The target was the circularly permuted BMC domain of PduB, a microcompartment shell protein from Salmonella typhimurium: DVYGNEAGHIELQYTARASYALEKAFGAPIGRACGIIVGAPASVGVLMADTALKSANVEVVAYSSPAHGTSFSNEAILVISGDSGAVRQAVTSAREIGKTVLATL

The starting design was an 88-residue minibinder: HRSRAERRLERRFDLVRRLQAAARRLFELNGGKSAAGFPSAADFRGKSREEKAEVFFLVNFLPLVNESNPESRRVFAEARRLRREIAQ

Predicted complex (target, then binder):
């Protein structure tokens, strides 16, 4: 799931059961649901993540921040894990607010 | 005349614009760079939903802060306050 315009982009990924590849890449526990939430510019990503983390009880297994570097990146990334219903709710909520906000930039 | 849903959405638009402006300003006040170190996923362990949202904000904004610059500290404090207003 990728949505974008000249102002930025969002990406949402959901899987009900994380595989070995996701465990190696992000530390996502095998067999649990995994969600990946990406927003650019970073302010969009922060809003998406804020919405997701408040909507359901999920565990954060990884993240990436544009503030980590010598230049300001426009992308913030959150990787979550947990119960399939909780992770789906978090990803869905992030998608809805991210799409809406991105359309106004 | 605008509905409650429209006002809530407009508040979130305003928040995004203001947070992006704050991030840009912090980056400038820190000499066009950010700190190299990272908190780990462990910083989220045991946190409530609201606390996790706060930690995610912090991992994105705190590395931009120039601790020796009062204006940087003020801009950061304002951004932190704005993020908390989303919860309302």
């Amino acid at each position: 799931d990728v949505y974008g315009n000249e102002a930025g982009h969002i990406e949402l990924q959901y899987t009900a059961r994380a595989s070995y590849a996701l465990e190696k890449a992000f530390g996502a526990p095998i067999g649990r649901a995994c969600g990946i939430i990406v927003g650019a510019p970073a302010s969009v990503g922060v809003l998406m993540a804020d919405t997701a983390l408040k909507s359901a009880n999920v565990e954060v297994v990884a993240y990436s921040s544009p503030a980590h570097g010598t230049s300001f990146s426009n992308e913030a990334i959150l990787v979550i894990s947990g119960d399939s219903g909780a992770v789906r709710q978090a990803v869905t909520s992030a998608r809805e607010i991210g799409k809406t906000v991105l359309a106004t930039l | 005349h605008r509905s409650r849903a429209e006002r809530r959405l407009e508040r979130r638009f305003d928040l995004v614009r203001r947070l992006q402006a704050a991030a840009r300003r912090l980056f400038e006040l820190n000499g066009g760079k950010s700190a190299a170190g990272f908190p780990s996923a462990a910083d989220f362990r045991g946190k409530s939903r609201e606390e996790k949202a706060e930690v995610f904000f912090l991992v994105n904004f705190l590395p931009l802060v120039n601790e020796s610059n009062p204006e940087s500290r003020r801009v950061f404090a304002e951004a932190r306050r704005l993020r908390r207003e989303i919860a309302q």

The site on PduB comprised a helix spanning A42 to K54, another carrying I97 to T104, a strand from V60 to S65, and the loop around F72. All structures and binding outcomes here were computed, not measured. Each trial changed binder residues in the best design so far, called the reference. Initially this was the starting design, which had no reliable placement on the target.

## Trial 1: R12W and A53L

The predicted outcome of R12W in helix 1 and A53L in helix 2 was a loss of binding. Neither design docked convincingly, so contacts could not explain it.

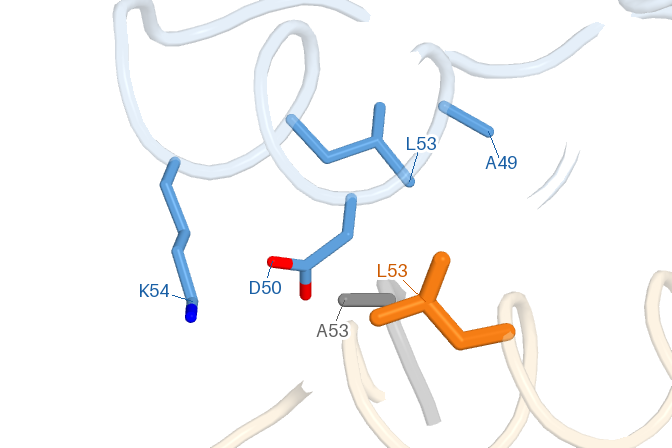
A53L is shown with the old side chain gray, the new one orange, and target A49, D50, L53 and K54 blue. Dashes in these pictures mark polar contacts in a single prediction; the description keeps to bonds found in a majority of the models.

## Trial 2: V59S and L64V

Swapping in V59S and L64V, both in helix 2, left a weaker predicted binder. Both removed hydrophobic bulk, but with the placement still uncertain, the cause was unclear.

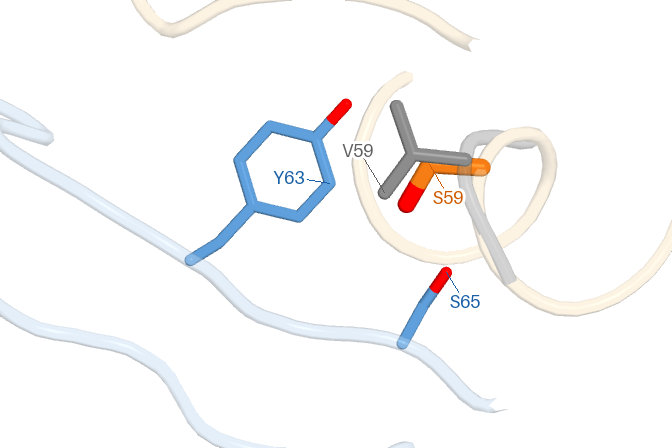
V59S is shown with target Y63 and S65.

## Trial 3: R17I and A53I

The binder bearing R17I in helix 1 and A53I in helix 2 was predicted to stick worse than the reference. Again there was no dependable interface to interpret.

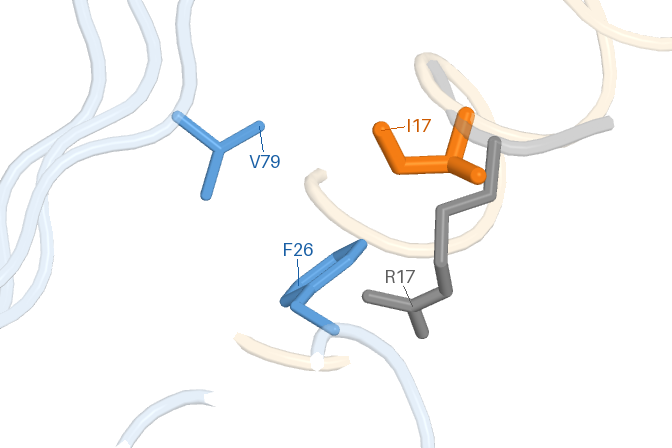
R17I is shown with target F26 and V79, the old binder laid onto the new pose.

## Trial 4: P39A and R49H

With P39A in the binder's strand and R49H in helix 2, modelled affinity appeared far higher, and this variant became the reference. The binder now took a defined position, with A39 hydrogen-bonded backbone to backbone with target Y63, and H49 against target L53 and K54. Proline lacks an amide hydrogen, so alanine plausibly allowed the strands to pair, while histidine may have fitted the target helix better. The trial did not separate their contributions.

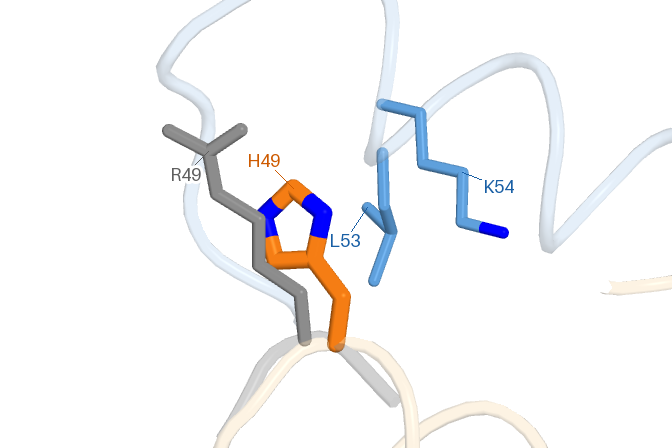
R49H is shown with target L53 and K54, the old binder laid onto the new pose.

## Trial 5: F13W and R17K

Computed affinity following F13W and R17K in helix 1 turned out far lower. F13 had rested on target I97, T100 and V101, and R17 on target L105, but the variant could no longer be placed reliably. The indole may have been too large for that patch, although the lysine could also have contributed.

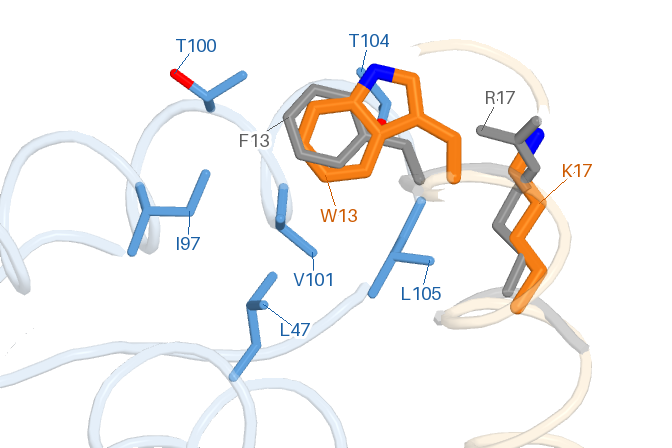
F13W and R17K are shown with target L47, I97, T100, V101, T104 and L105.

## Trial 6: A35E and F44V

The loop changes A35E and F44V were predicted to be a wash. Residue 35 kept its backbone hydrogen bond to target N74, and valine met target V60 and Y63 as phenylalanine had. A smaller hydrophobe apparently sufficed there, but neither change was kept.

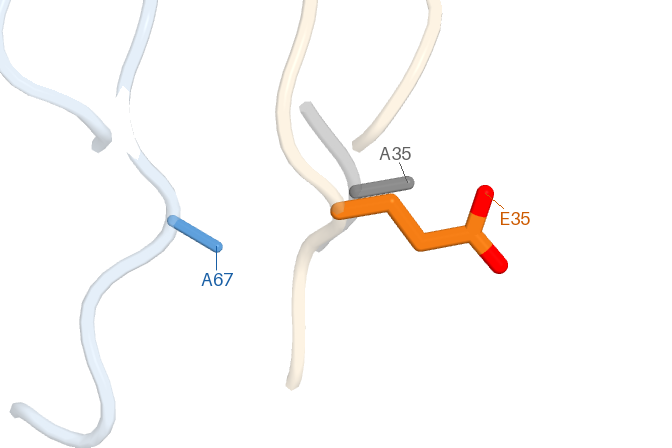
A35E is shown with target A67.

## Trial 7: F13I and F56I

The computed result of F13I in helix 1 and F56I in helix 2 was poorer engagement. Residue 13 traded target I97, T100 and V101 for T104. F56 had spanned target A49, D50, L53, Y63 and L78, between helix and sheet, whereas I56 reached V46, A49 and Y63. A side chain branched so near the backbone may have suited that groove poorly.

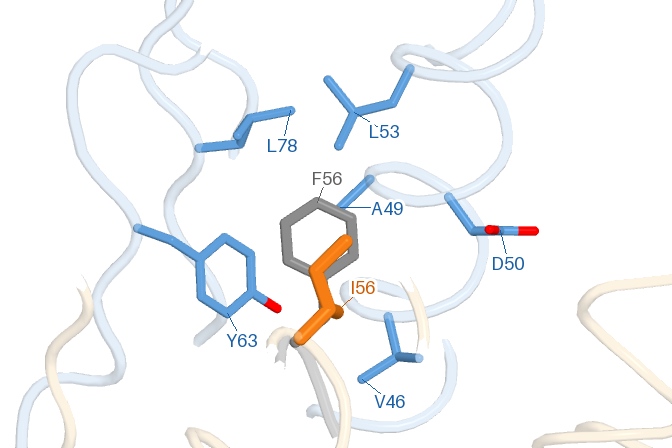
F56I is shown with target V46, A49, D50, L53, Y63 and L78.

## Trial 8: A35E and H49R

Introducing A35E and H49R left a far weaker binder in the prediction. Arginine still lay against target L53 and K54, while residue 35 lost its hydrogen bond to target N74 and only grazed the surface. Since A35E had been tolerated in trial 6, suspicion fell on the arginine, whose positive charge would sit badly beside target K54.

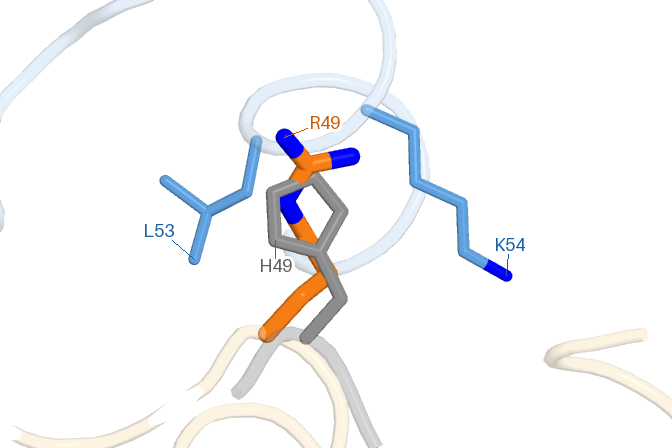
H49R is shown with target L53 and K54.

## Trial 9: R17N and H49W

The binder carrying R17N and H49W was expected to hold the target far worse than the reference. R17 had touched target L105, and H49 target L53 and K54, but now no trustworthy placement remained. Position 49 may have had room for only a small ring, though the tryptophan was not tested alone.

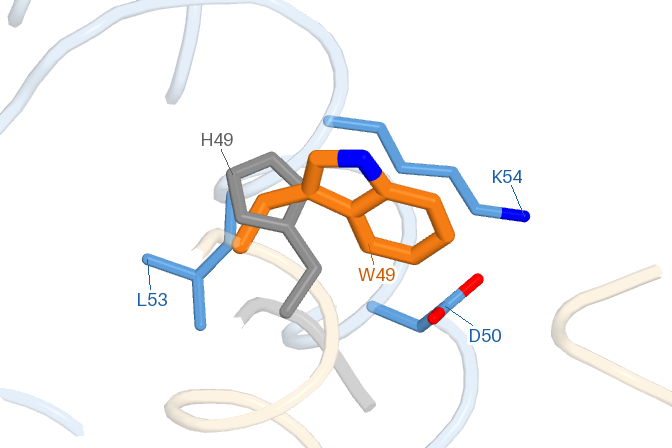
H49W is shown with target D50, L53 and K54.

## Trial 10: F56L and A87Y

With F56L, and A87Y in helix 3, predicted affinity seemed about the same, and the reference stood. L56 retained target A49, D50 and Y63 but lost L53 and L78. Y87 kept the backbone hydrogen bond to target K54, spread over target V46, L47 and D50, and bonded to the backbone of that L47. Those gains may have offset a loss at 56, or both changes may have mattered little.

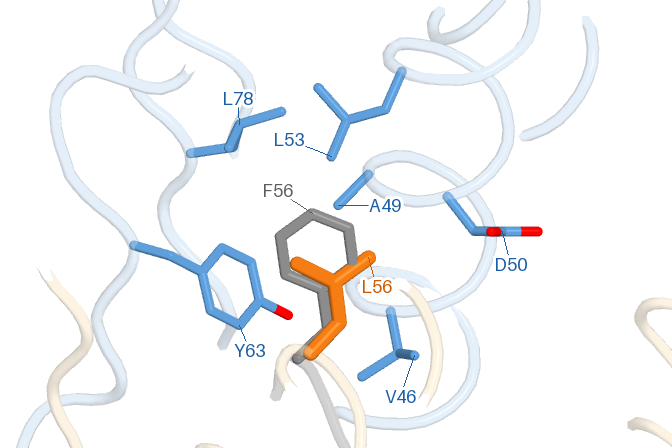
F56L is shown with target V46, A49, D50, L53, Y63 and L78.

## Trial 11: R17N and A35L

Modelled affinity after R17N and A35L came out lower. N17 stayed against target L105 and added a hydrogen bond to target T104, while L35 preserved the backbone bond to target N74, so the contacts did not explain the loss. The steeper fall in trial 9, which shared R17N, suggested that H49W had done harm of its own.

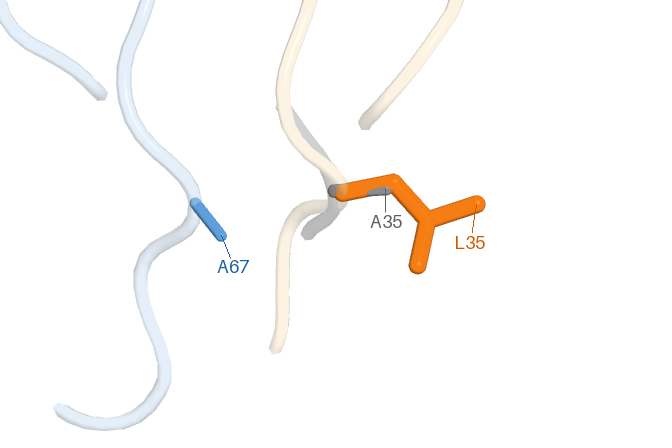
A35L is shown with target A67.

## Trial 12: F56V and F57R

F56V and F57R in helix 2 were a large predicted setback. F56 had occupied the groove beside target Y63, F57 had only brushed target V46, and the variant lost its defined placement. Valine was probably short for the groove, and arginine may have brought charge too near a nonpolar surface.

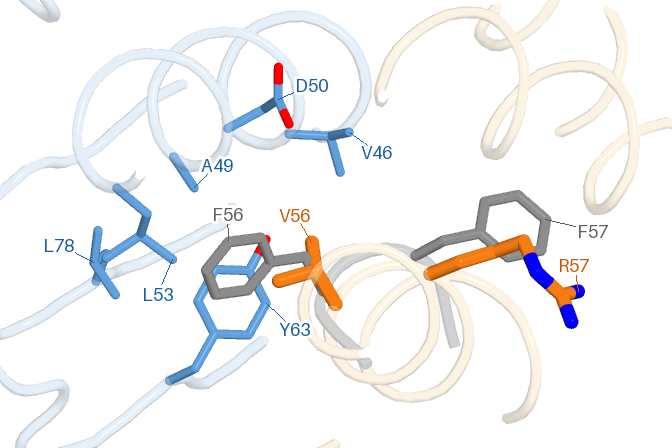
F56V and F57R are shown with target V46, A49, D50, L53, Y63 and L78.

## Trial 13: F13S and A41I

The outcome of F13S with the loop change A41I was a large loss of predicted binding. Serine replaced the packing against target I97, T100 and V101 with a hydrogen bond to T104. I41 touched target V61, A62 and Y63 but lacked alanine's backbone pairing with V61, and the whole binder shifted. Either the lost hydrophobic cover or the frayed pairing could have been responsible.

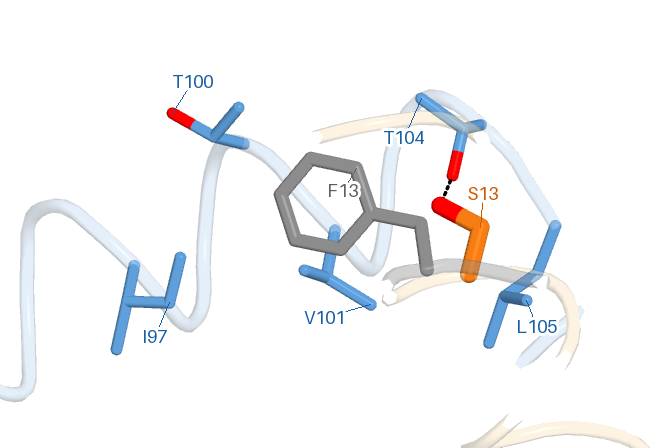
F13S is shown with target I97, T100, V101, T104 and L105.

## Trial 14: R12W and F56E

Putting in R12W and F56E gave a weaker computed binder. W12 leaned on target L47, which arginine had only skimmed. E56 touched and hydrogen-bonded to target Y63 but gave up the rest of the groove. A carboxylate probably fitted poorly in a largely hydrophobic space bordered by target D50.

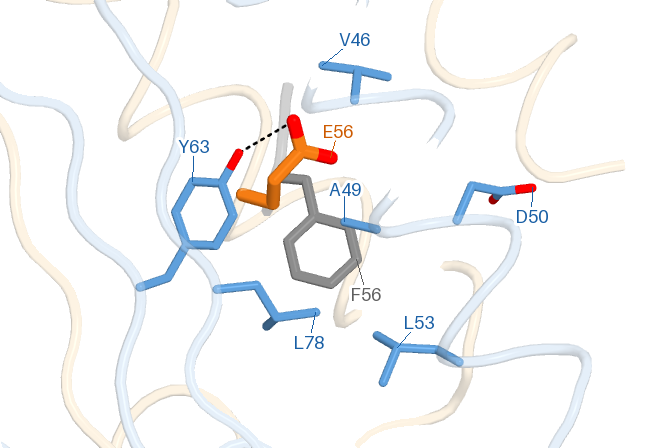
F56E is shown with target V46, A49, D50, L53, Y63 and L78.

## Trial 15: Q20V and F27W

The binder bearing Q20V and F27W in helix 1 was predicted to stick about as well as the reference, which was retained. Valine gave up glutamine's hydrogen bonds to target S43 and S73, stayed on target P41 and F72, and reached L105. W27 covered target S71 and F72 as phenylalanine had. Nonpolar packing may have compensated for the lost bonds.

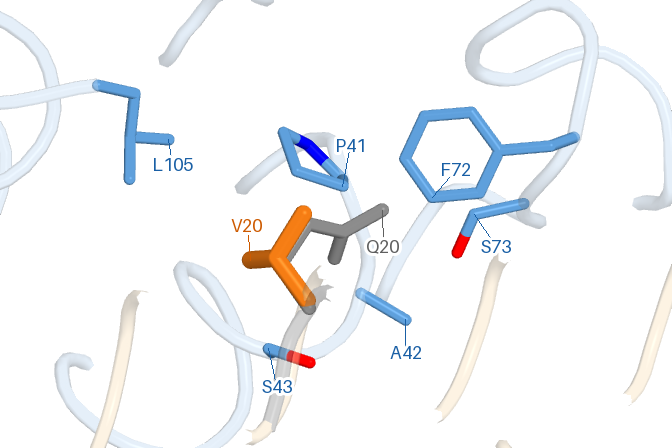
Q20V is shown with target P41, A42, S43, F72, S73 and L105.

## Trial 16: F13I and F56M

With F13I and F56M, computed affinity appeared slightly higher, and both were carried forward. I13 again met target T104 in place of I97, T100 and V101. M56 held target A49, L53 and Y63, letting go of D50 and L78. This variant differed from that of trial 7 only at 56, so the predictions favored methionine over isoleucine there, perhaps because its flexible, unbranched chain followed the groove better.

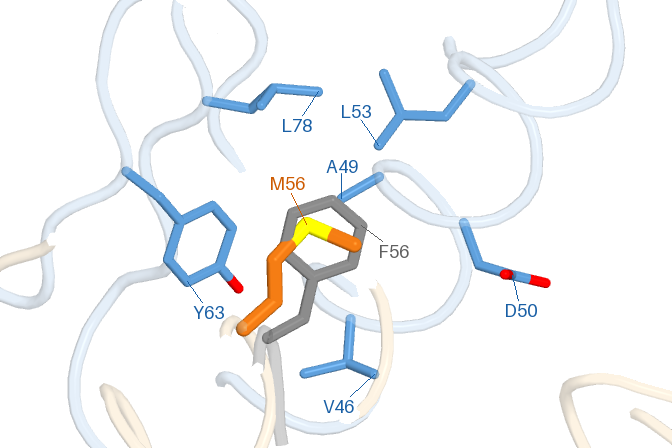
F56M is shown with target V46, A49, D50, L53, Y63 and L78.

## Trial 17: R24W and A41M

Predicted affinity following R24W in helix 1 and A41M turned out essentially unchanged, and neither was kept. Residue 24 moved from target F72 to S73. M41 reached target P29 and, unlike isoleucine, preserved the backbone bond to target V61, which suggested that the pairing mattered more than side-chain size.

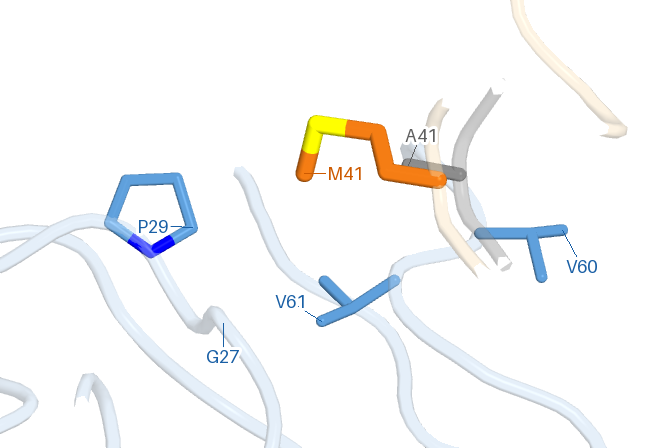
A41M is shown with target G27, P29, V60 and V61.

## Trial 18: A53M and N60T

A53M and N60T in helix 2 were a predicted improvement, and both were kept. A53 had scarcely reached target D50, whereas methionine lay across target V46 and D50. T60 kept the hydrogen bond to target Y63 and rested on S65, but lost asparagine's bonds to target S65 and the E75 backbone, along with its packing on A42 and Y63. Binder R12 also gained a salt bridge to target D50. The methionine's added cover may have helped, though neither change was isolated. Leucine and isoleucine at 53 had appeared in losing pairs, but in a binder with no settled placement.

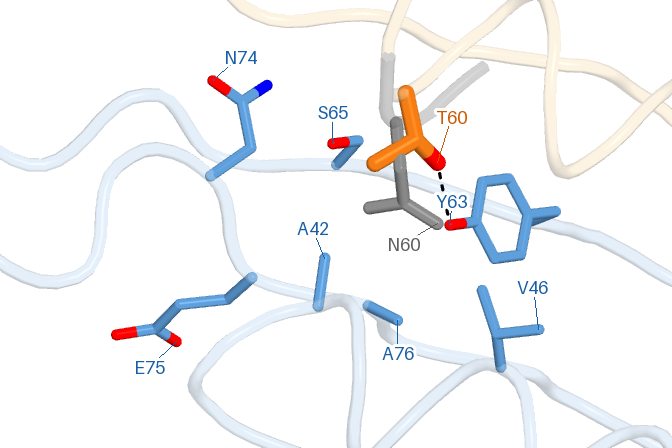
N60T is shown with target A42, V46, Y63, S65, N74, E75 and A76.

## The final design and the target's preferences

The best design came from trial 18. It carried F13I, P39A, R49H, A53M, F56M and N60T, and was predicted to bind far better than the start: HRSRAERRLERRIDLVRRLQAAARRLFELNGGKSAAGFASAADFRGKSHEEKMEVMFLVTFLPLVNESNPESRRVFAEARRLRREIAQ

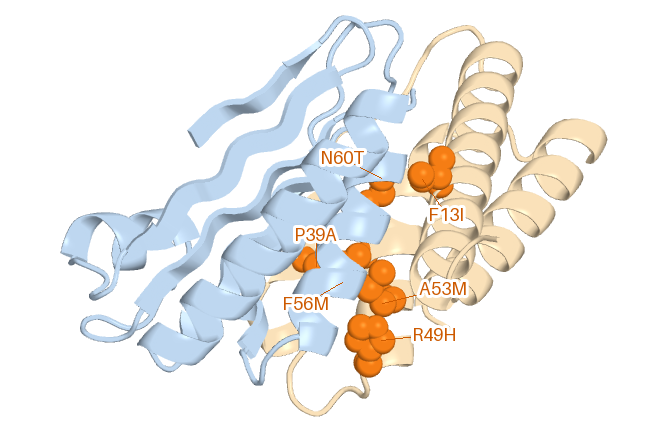
The final complex is shown with the target pale blue, the binder pale orange, and side chains that differ from the start as orange spheres.

The predictions favored a binder that paired its backbone with the target's strand, with binder G37, A39 and A41 bonding to target S65, Y63 and V61. That argued against proline at 39, and for alanine or methionine over isoleucine at 41.

Along helix 2, they favored a compact histidine at 49 against target L53 and K54, and methionine, phenylalanine or perhaps leucine at 56, between target A49 and Y63. Methionine at 53 together with a small hydrogen-bonding threonine at 60 improved this face further. On helix 1, position 13 did best with phenylalanine or isoleucine facing the target helix from I97 to T104.

The choices to avoid, all inferred from paired changes, were arginine or tryptophan at 49, β-branched or acidic residues at 56, and serine or tryptophan at 13.